Reading a nanobody's interface with Nucleolar protein 8, one edit at a time

Our target was Nucleolar protein 8, an RNA-binding protein, probably seen here as a single domain. Our binder was a nanobody of 125 residues. Every structure and every ranking in this talk came from computation, not from the bench, so real experiments could disagree. Residues are numbered straight along each chain, not by an antibody scheme.

The target sequence: MEKKKVSKRLYVGGLGHTVSKAELQERFGKFGRVLDVEIITRKDEQGNPTKTFAYITVSSSESDLRKCISILNKTKWGGRTLQIEFAKESFLHRIKTKK
The starting nanobody: QVQLQESGGGLVQPGGSLRLSCAASGLISRYPFIGWFRQAPGKEREFVAMISWRSGGTDYADSVKGRFTISRDNGKNTVYLQMDSLKPEDTAVYYCAALRRYDGYLNEASSYDSWGQGTQVTVSS

This is the structural model for those sequences.
Amino acid sequence: MEKKKVSKRLYVGGLGHTVSKAELQERFGKFGRVLDVEIITRKDEQGNPTKTFAYITVSSSESDLRKCISILNKTKWGGRTLQIEFAKESFLHRIKTKK
Amino acid sequence: QVQLQESGGGLVQPGGSLRLSCAASGLISRYPFIGWFRQAPGKEREFVAMISWRSGGTDYADSVKGRFTISRDNGKNTVYLQMDSLKPEDTAVYYCAALRRYDGYLNEASSYDSWGQGTQVTVSS
Repeated sequence: MEKKKVSKRLYVGGLGHTVSKAELQERFGKFGRVLDVEIITRKDEQGNPTKTFAYITVSSSESDLRKCISILNKTKWGGRTLQIEFAKESFLHRIKTKK
Repeated sequence: QVQLQESGGGLVQPGGSLRLSCAASGLISRYPFIGWFRQAPGKEREFVAMISWRSGGTDYADSVKGRFTISRDNGKNTVYLQMDSLKPEDTAVYYCAALRRYDGYLNEASSYDSWGQGTQVTVSS
């Protein structure tokens, strides 16, 4: 079967706030070429981390990206459960770009 | 919003080289990726290459891999496309484009909504 290459962004939740780009590159790189890793840590009013997630851009086939999600989603990593899906537009971005 | 301006196009012989520039201004931080696309007469815009401002990570269409190199200079907010070993088939208007959406395909023109005016590249003897 012919594999057409695409580049898409994955949302990766359930991360500890000390996660590194290198760890994410190693784990997701088994499914394609990792082009970018953006790690985001939300903080409370005292500056304490409350939630860490990432957007990871991967170049691969559509089927291999779905395999990446199927294999890694809901697995345990560092005592936390990963949440992985294709990225969605942010709520604020969607409001501004209705067209 | 971001404004993009291409430059560096021209007429070149087969086997020659050109370097395109894409100068970006405005709300650049909202657009983590810059792509190059090209459009030959009577054809749709096709993906050429893309680069991340943050990581410098790149991707290329198979038709240009090994011949074209995309790069960035974050200090000048400029993206470059070095085109070597040019062929008549590379003749097209080349556009740079900026991507802000999270759910698009980075290698599809429909995912990009900020575009430059284009620069003509003609490869002929």

The starting design lay across two stretches of the target, Val6 to Arg9 and Arg33 to Glu38, and also reached the loop around Lys88 and Glu89. From CDR2, binder Arg54 formed salt bridges with target Asp36 and Glu38, and binder Asp59 did the same with target Lys5 and Arg33. From CDR3, binder Leu106 paired backbone to backbone with target Ser7, while binder Tyr105 packed against Val6 and Lys8. Each candidate below was compared with the parent, meaning the best design so far.

The first candidate carried p.Ser55Leu + p.Thr58Ser in CDR2 and p.Asp103Glu in CDR3. With these edits, binding was expected to increase relative to the parent. Ser55 had hydrogen-bonded to target Leu35 and Asp36; Leu55 gave that up and packed on Gln25, Leu35, Asp36 and Val37. Ser58 kept its backbone bond to Arg33, and Glu103 stayed by Lys88 and Glu89. The greasier Leu55 may have helped, but the three edits were not separated. All three carried forward.

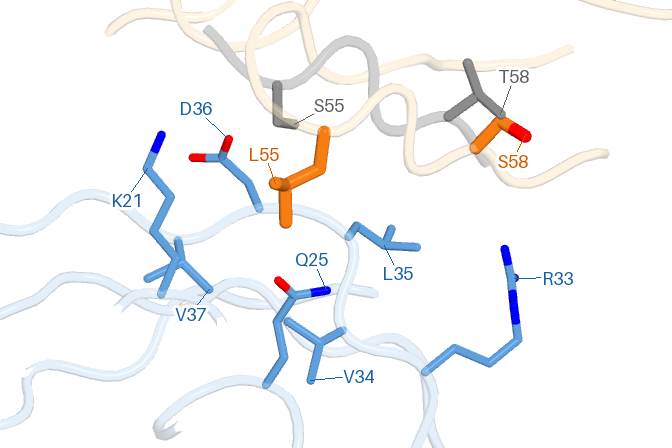
p.Ser55Leu and p.Thr58Ser, with the old side chains in gray, the new ones in orange and target residues including Leu35, Asp36 and Val37 in blue. The close-ups each come from a single predicted structure, whose polar contacts are dashed; the text counts only contacts that most of the models share.

Next came p.Phe33Tyr in CDR1 with p.Glu103Lys + p.Gly104Glu in CDR3. Next to the parent, this candidate was predicted to bind far worse. Phe33 had packed on target Leu35, Asp36 and Thr57, and Glu103 had sat between Lys88 and Glu89. The model could not place the new complex convincingly, so there were no new contacts to read. Lys103 would bring a positive charge towards Lys88, a possible problem, though the blame can't be divided.

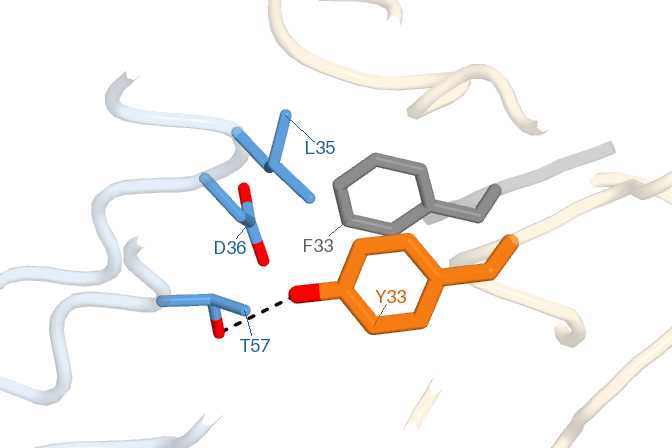
p.Phe33Tyr beside target Leu35, Asp36 and Thr57.

The third candidate combined p.Pro32Lys in CDR1 with p.Tyr102His + p.Glu103Leu in CDR3. Its predicted affinity declined sharply from the parent's. Pro32 had only grazed the target, but Tyr102 had packed on Arg9, Tyr55 and Glu89, and Glu103 had packed on Lys88. Again no trustworthy pose emerged. Leu103 could not offer Lys88 a negative charge, which may have mattered, but the edits came as a set.

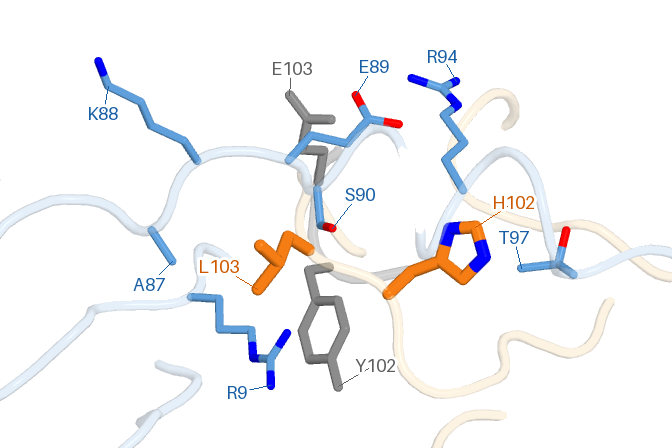
p.Tyr102His and p.Glu103Leu near target Arg9, Lys88 and Glu89.

Then came p.Arg30Ser in CDR1, p.Arg54Ser in CDR2 and p.Tyr102Thr in CDR3. With these adopted, the binder was expected to hold the target far more loosely than the parent did. Arg30 had made no steady contact. Arg54 lost both salt bridges, leaving Ser54 with one hydrogen bond to Asp36, and Thr102 touched its neighbors only lightly. Losing a positive charge opposite Asp36 and Glu38 is a plausible cause, but not an isolated one.

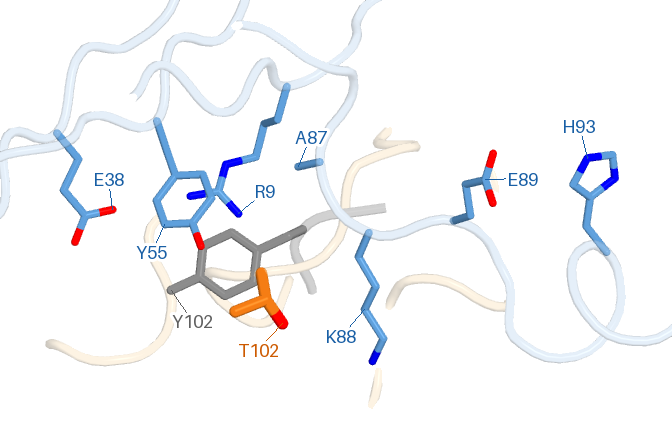
p.Tyr102Thr near target Arg9, Tyr55 and Glu89.

The fifth candidate held p.Ser52Arg + p.Leu55Val in CDR2 and p.Arg101Gly in CDR3. Binding was expected to fall far below the parent's. Ser52 had hydrogen-bonded to Leu35's backbone and to Asp36, Leu55 had packed on four target residues, and Arg101 had used its own backbone to bond Arg9. No reliable pose came back. A bulky arginine in place of a small serine may have been hard to fit, though any of the three could have contributed.

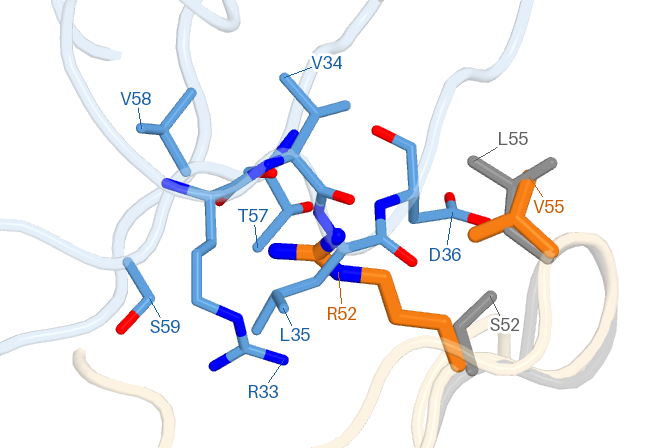
p.Ser52Arg and p.Leu55Val laid onto the earlier design's pose, near target Leu35 and Asp36.

A single edit followed, p.Tyr105Gly in CDR3. Next to the parent, the variant was predicted to bind far worse. Tyr105 had packed on target Val6, Lys8 and Glu62 and hydrogen-bonded to Glu62. Glycine has no side chain to do any of that, which probably explains much of the loss; the model gave no dependable pose to check.

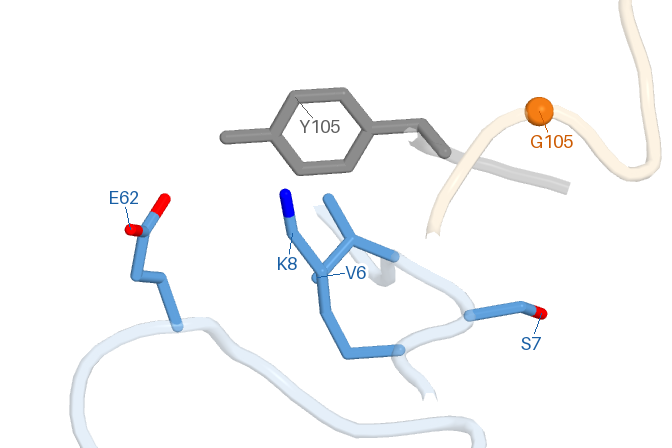
p.Tyr105Gly near target Val6, Ser7, Lys8 and Glu62.

The same position returned in p.Ser58Pro + p.Tyr105Leu + p.Leu106Phe, the first in CDR2 and the others in CDR3. The predicted affinity dropped heavily against the parent's. Ser58 had bonded Arg33 through its backbone, and Leu106 had paired with Ser7 while packing on Lys8 and Thr57. The new pose was too uncertain to interpret. Leu105 could not replace tyrosine's polar bond to Glu62, one possible factor among three edits.

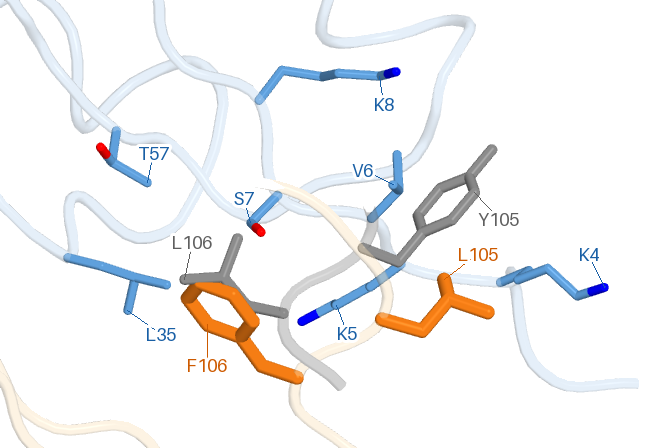
p.Tyr105Leu and p.Leu106Phe near target Val6, Ser7, Lys8 and Thr57.

Next, p.Leu99Asn in CDR3. With this edit adopted, the binder was expected to hold the target more tightly than the parent did. Leu99 had merely brushed target Arg9, whereas Asn99 hydrogen-bonded to it. A polar side chain probably suits that charged neighbor better than a greasy one. Asn99 carried forward, although Glu103 lost its bond to Glu89's backbone.

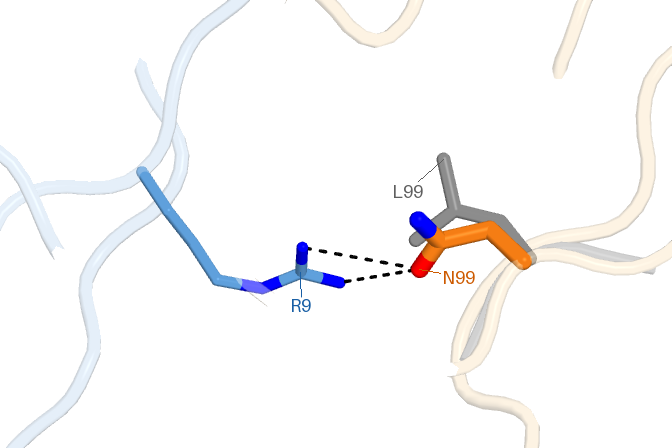
p.Leu99Asn beside target Arg9.

The ninth candidate was p.Gly57Leu in CDR2. Binding was expected to decrease greatly relative to the parent. Gly57 had lain lightly against target Leu35, and the model offered no sound pose for its replacement. Adding a whole side chain at so close a spot may have caused a clash.

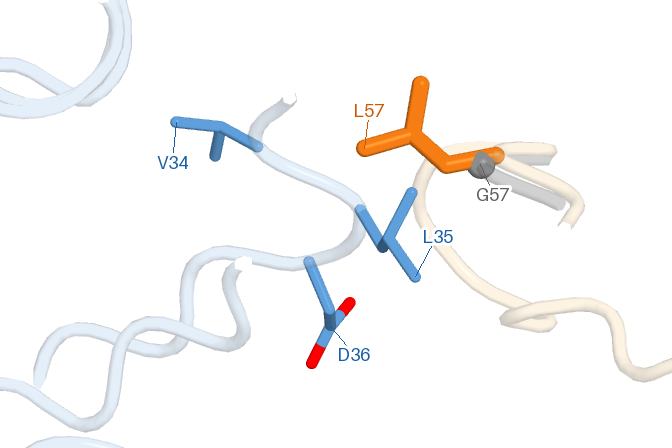
p.Gly57Leu laid onto the earlier design's pose, near target Val34, Leu35 and Asp36.

Then p.Leu55Tyr in CDR2 came with p.Tyr102His + p.Tyr105Asn in CDR3. Next to the parent, this candidate was predicted to bind about equally well. Tyr55 gained packing on Lys21 and Val34 and a hydrogen bond to Gln25. His102 still packed on Arg9 and the target's own Tyr55, but its backbone lost Glu89. Asn105 gave up Lys8 and Glu62 and bonded Ser7's backbone. Gains and losses may simply have balanced; the parent stayed.

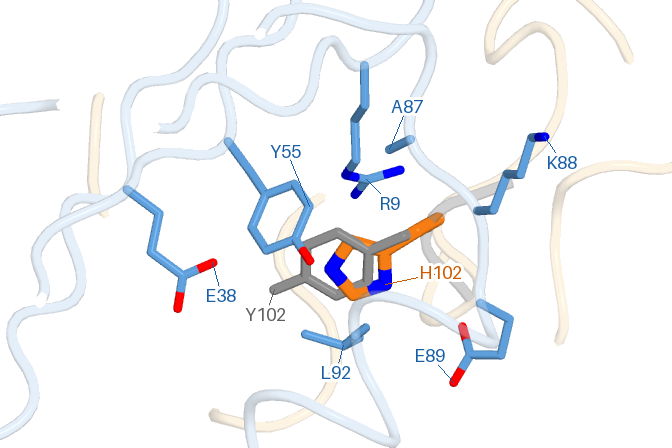
p.Tyr102His near target Arg9, Tyr55 and Glu89.

A subtler edit was p.Asp59Glu in CDR2. The predicted affinity held steady against the parent's. Both side chains formed a salt bridge with target Arg33 and a hydrogen bond to Ser59. The shared negative charge likely explains the tie, and Asp59 was kept.

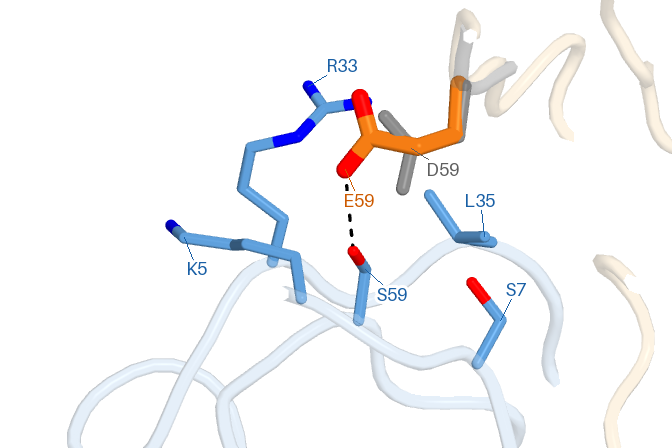
p.Asp59Glu near target Lys5, Arg33 and Ser59.

The twelfth candidate was p.Leu55Tyr + p.Tyr102His, this time with Tyr105 left in place. With the pair adopted, the binder was expected to grip the target far more loosely than the parent did. Tyr55 again made its wider set of contacts, while His102 kept only Arg9. The earlier trio differed only in having Asn105, so in this setting Asn105 seemed to offset a serious loss. The contacts don't fully show how.

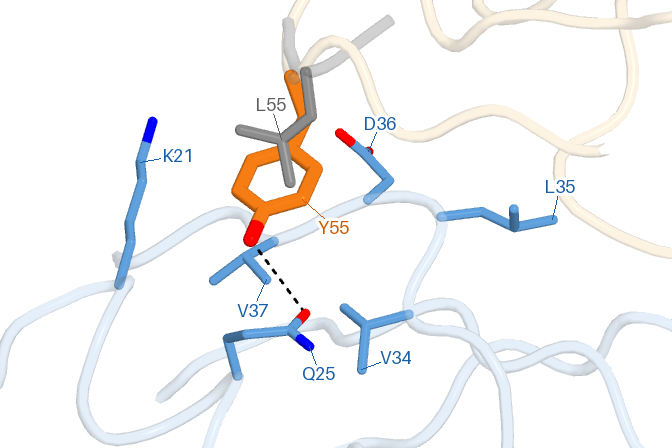
p.Leu55Tyr near target Lys21, Gln25, Leu35 and Val37.

Next, p.Tyr102Thr on its own. Binding was expected to stay level with the parent's. Tyr102 had packed on target Arg9 and Tyr55. Thr102 lost Tyr55, but its side chain bonded Lys88's backbone, and its own backbone bonded both Arg9 and Glu89. New polar contacts may have made up for the missing aromatic ring. The parent was unchanged.

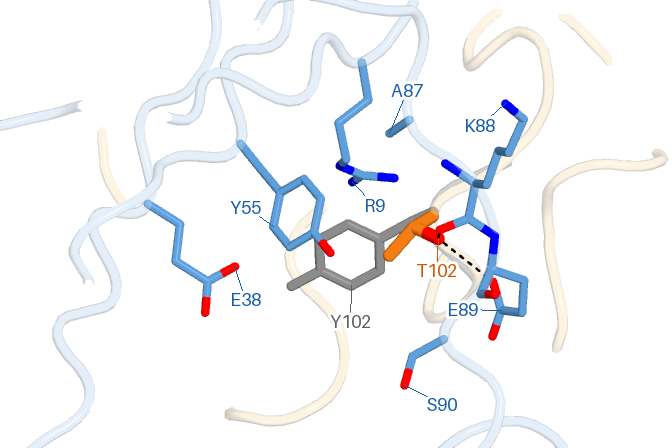
p.Tyr102Thr near target Arg9, Tyr55, Lys88 and Glu89.

Then p.Tyr102His + p.Tyr105Asn, both in CDR3, with Leu55 untouched. Next to the parent, this candidate was predicted to bind better. His102 still packed on Arg9 and Tyr55, and its backbone bonded Arg9 and Glu89. Asn105 gave up Lys8 and Glu62 but kept Val6 and bonded Ser7's backbone. A compact polar side chain may suit that exposed backbone. Both edits carried forward.

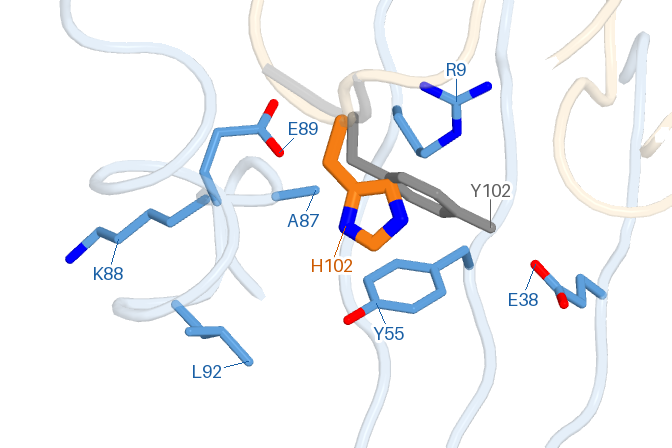
p.Tyr102His near target Arg9, Tyr55 and Glu89.

The fifteenth candidate paired p.Leu55Ile + p.Ser58Pro in CDR2. The predicted affinity fell steeply from the parent's. Ile55 kept Gln25, Asp36 and Val37 but lost Leu35, while Pro58 still held its backbone bond to Arg33. Isoleucine's different branching may fit less well, but the pair was never split.

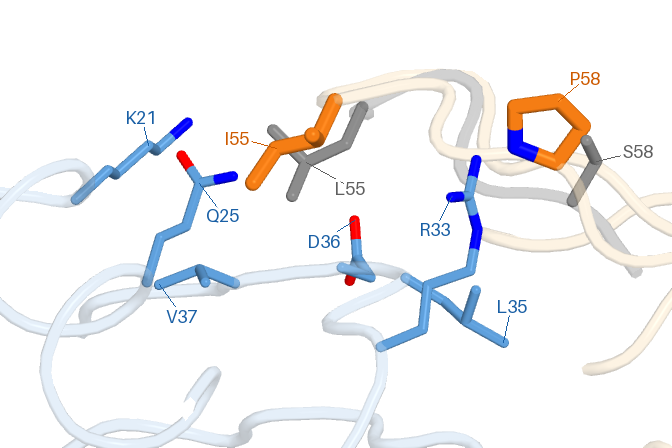
p.Leu55Ile and p.Ser58Pro near target Gln25, Arg33, Leu35 and Val37.

Next, p.Arg100Ser + p.Arg101Lys + p.Asn105Gln, all in CDR3. With these adopted, the binder was expected to hold the target much more loosely than the parent did. Arg100 had barely reached His93, and Lys101 preserved the backbone bond to Arg9. Gln105 packed on Val6 and Lys8 but lost the bond to Ser7's backbone, and binder Asp59 lost its salt bridge with target Lys5. Glutamine's extra length may be a poor fit, though the edits were tested together.

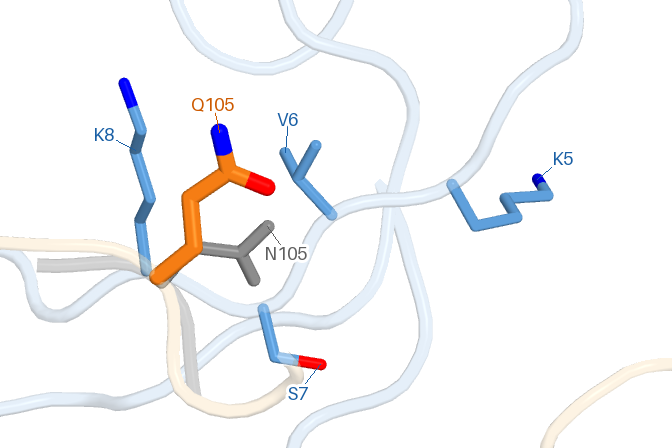
p.Asn105Gln near target Val6, Ser7 and Lys8.

A very small edit followed, p.Ser52Thr in CDR2. Binding was expected to drop far below the parent's. Thr52 kept the hydrogen bond to Leu35's backbone and the packing on Asp36, yet neighboring Leu55 lost Gln25 and Leu35. The added methyl group may have crowded this spot, though the contacts alone hardly account for so large a drop.

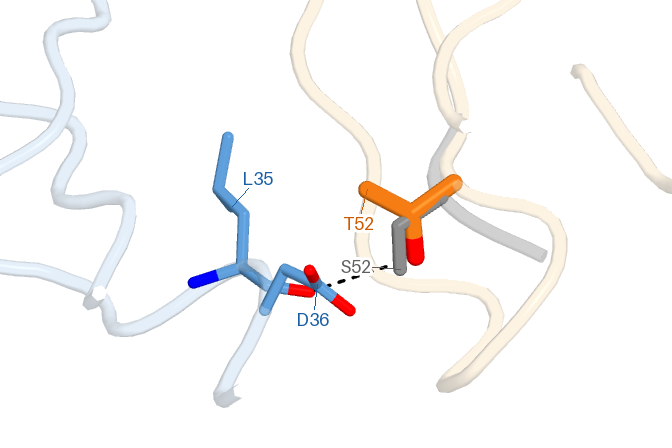
p.Ser52Thr beside target Leu35 and Asp36.

The last candidate was p.Phe33Met in CDR1. Next to the parent, it was predicted to bind about equally well. Phe33 had packed on Leu35, Asp36 and Thr57; Met33 kept only Leu35. Both side chains are sizeable and greasy, which may be enough here. Phe33 stayed.

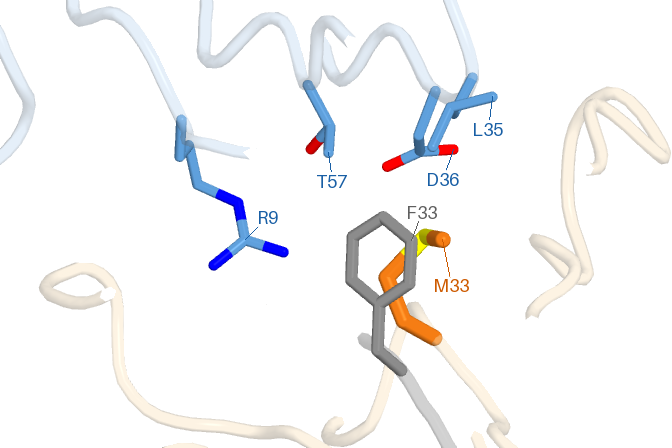
p.Phe33Met near target Arg9, Leu35, Asp36 and Thr57.

That left the candidate with His102 and Asn105 as the overall best, predicted to bind far better than the starting design. It carried p.Ser55Leu + p.Thr58Ser + p.Leu99Asn + p.Tyr102His + p.Asp103Glu + p.Tyr105Asn.

The final nanobody: QVQLQESGGGLVQPGGSLRLSCAASGLISRYPFIGWFRQAPGKEREFVAMISWRLGGSDYADSVKGRFTISRDNGKNTVYLQMDSLKPEDTAVYYCAANRRHEGNLNEASSYDSWGQGTQVTVSS

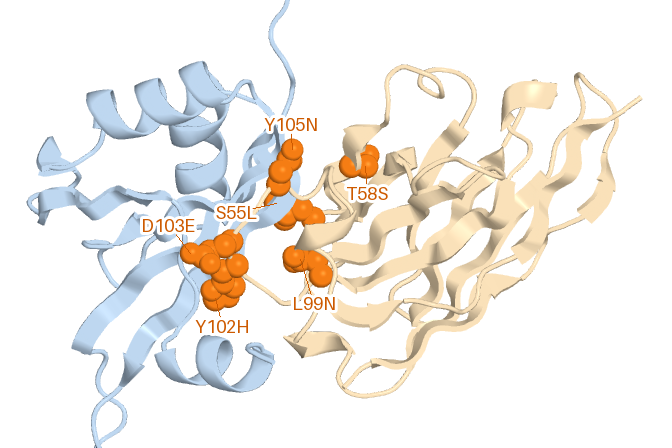
The whole final complex, with the target in pale blue, the binder in pale orange and the side chains that differ from the start as orange spheres.

So what does this target want from a binder? The predictions favor a greasy patch against target Leu35: leucine at 55, and phenylalanine or methionine at 33. Tyrosine at 55 made more contacts yet looked costly beside His102 and Asn105, while valine and isoleucine failed only in company. They favor opposite charges: Arg54 facing Asp36 and Glu38, and aspartate or glutamate at 59 facing Arg33. They favor small residues where CDR2 runs close, with serine at 52 and glycine at 57; even threonine at 52 was heavily penalized. In CDR3, they favor asparagine at 99 for Arg9, and asparagine at 105 for Val6 and Ser7's backbone. Position 102 tolerated tyrosine, histidine or threonine in the right setting, perhaps because its backbone does part of the work. Glycine at 105 is best avoided. Proline at 58, and lysine or leucine at 103, deserve caution, since they appeared only in failing combinations.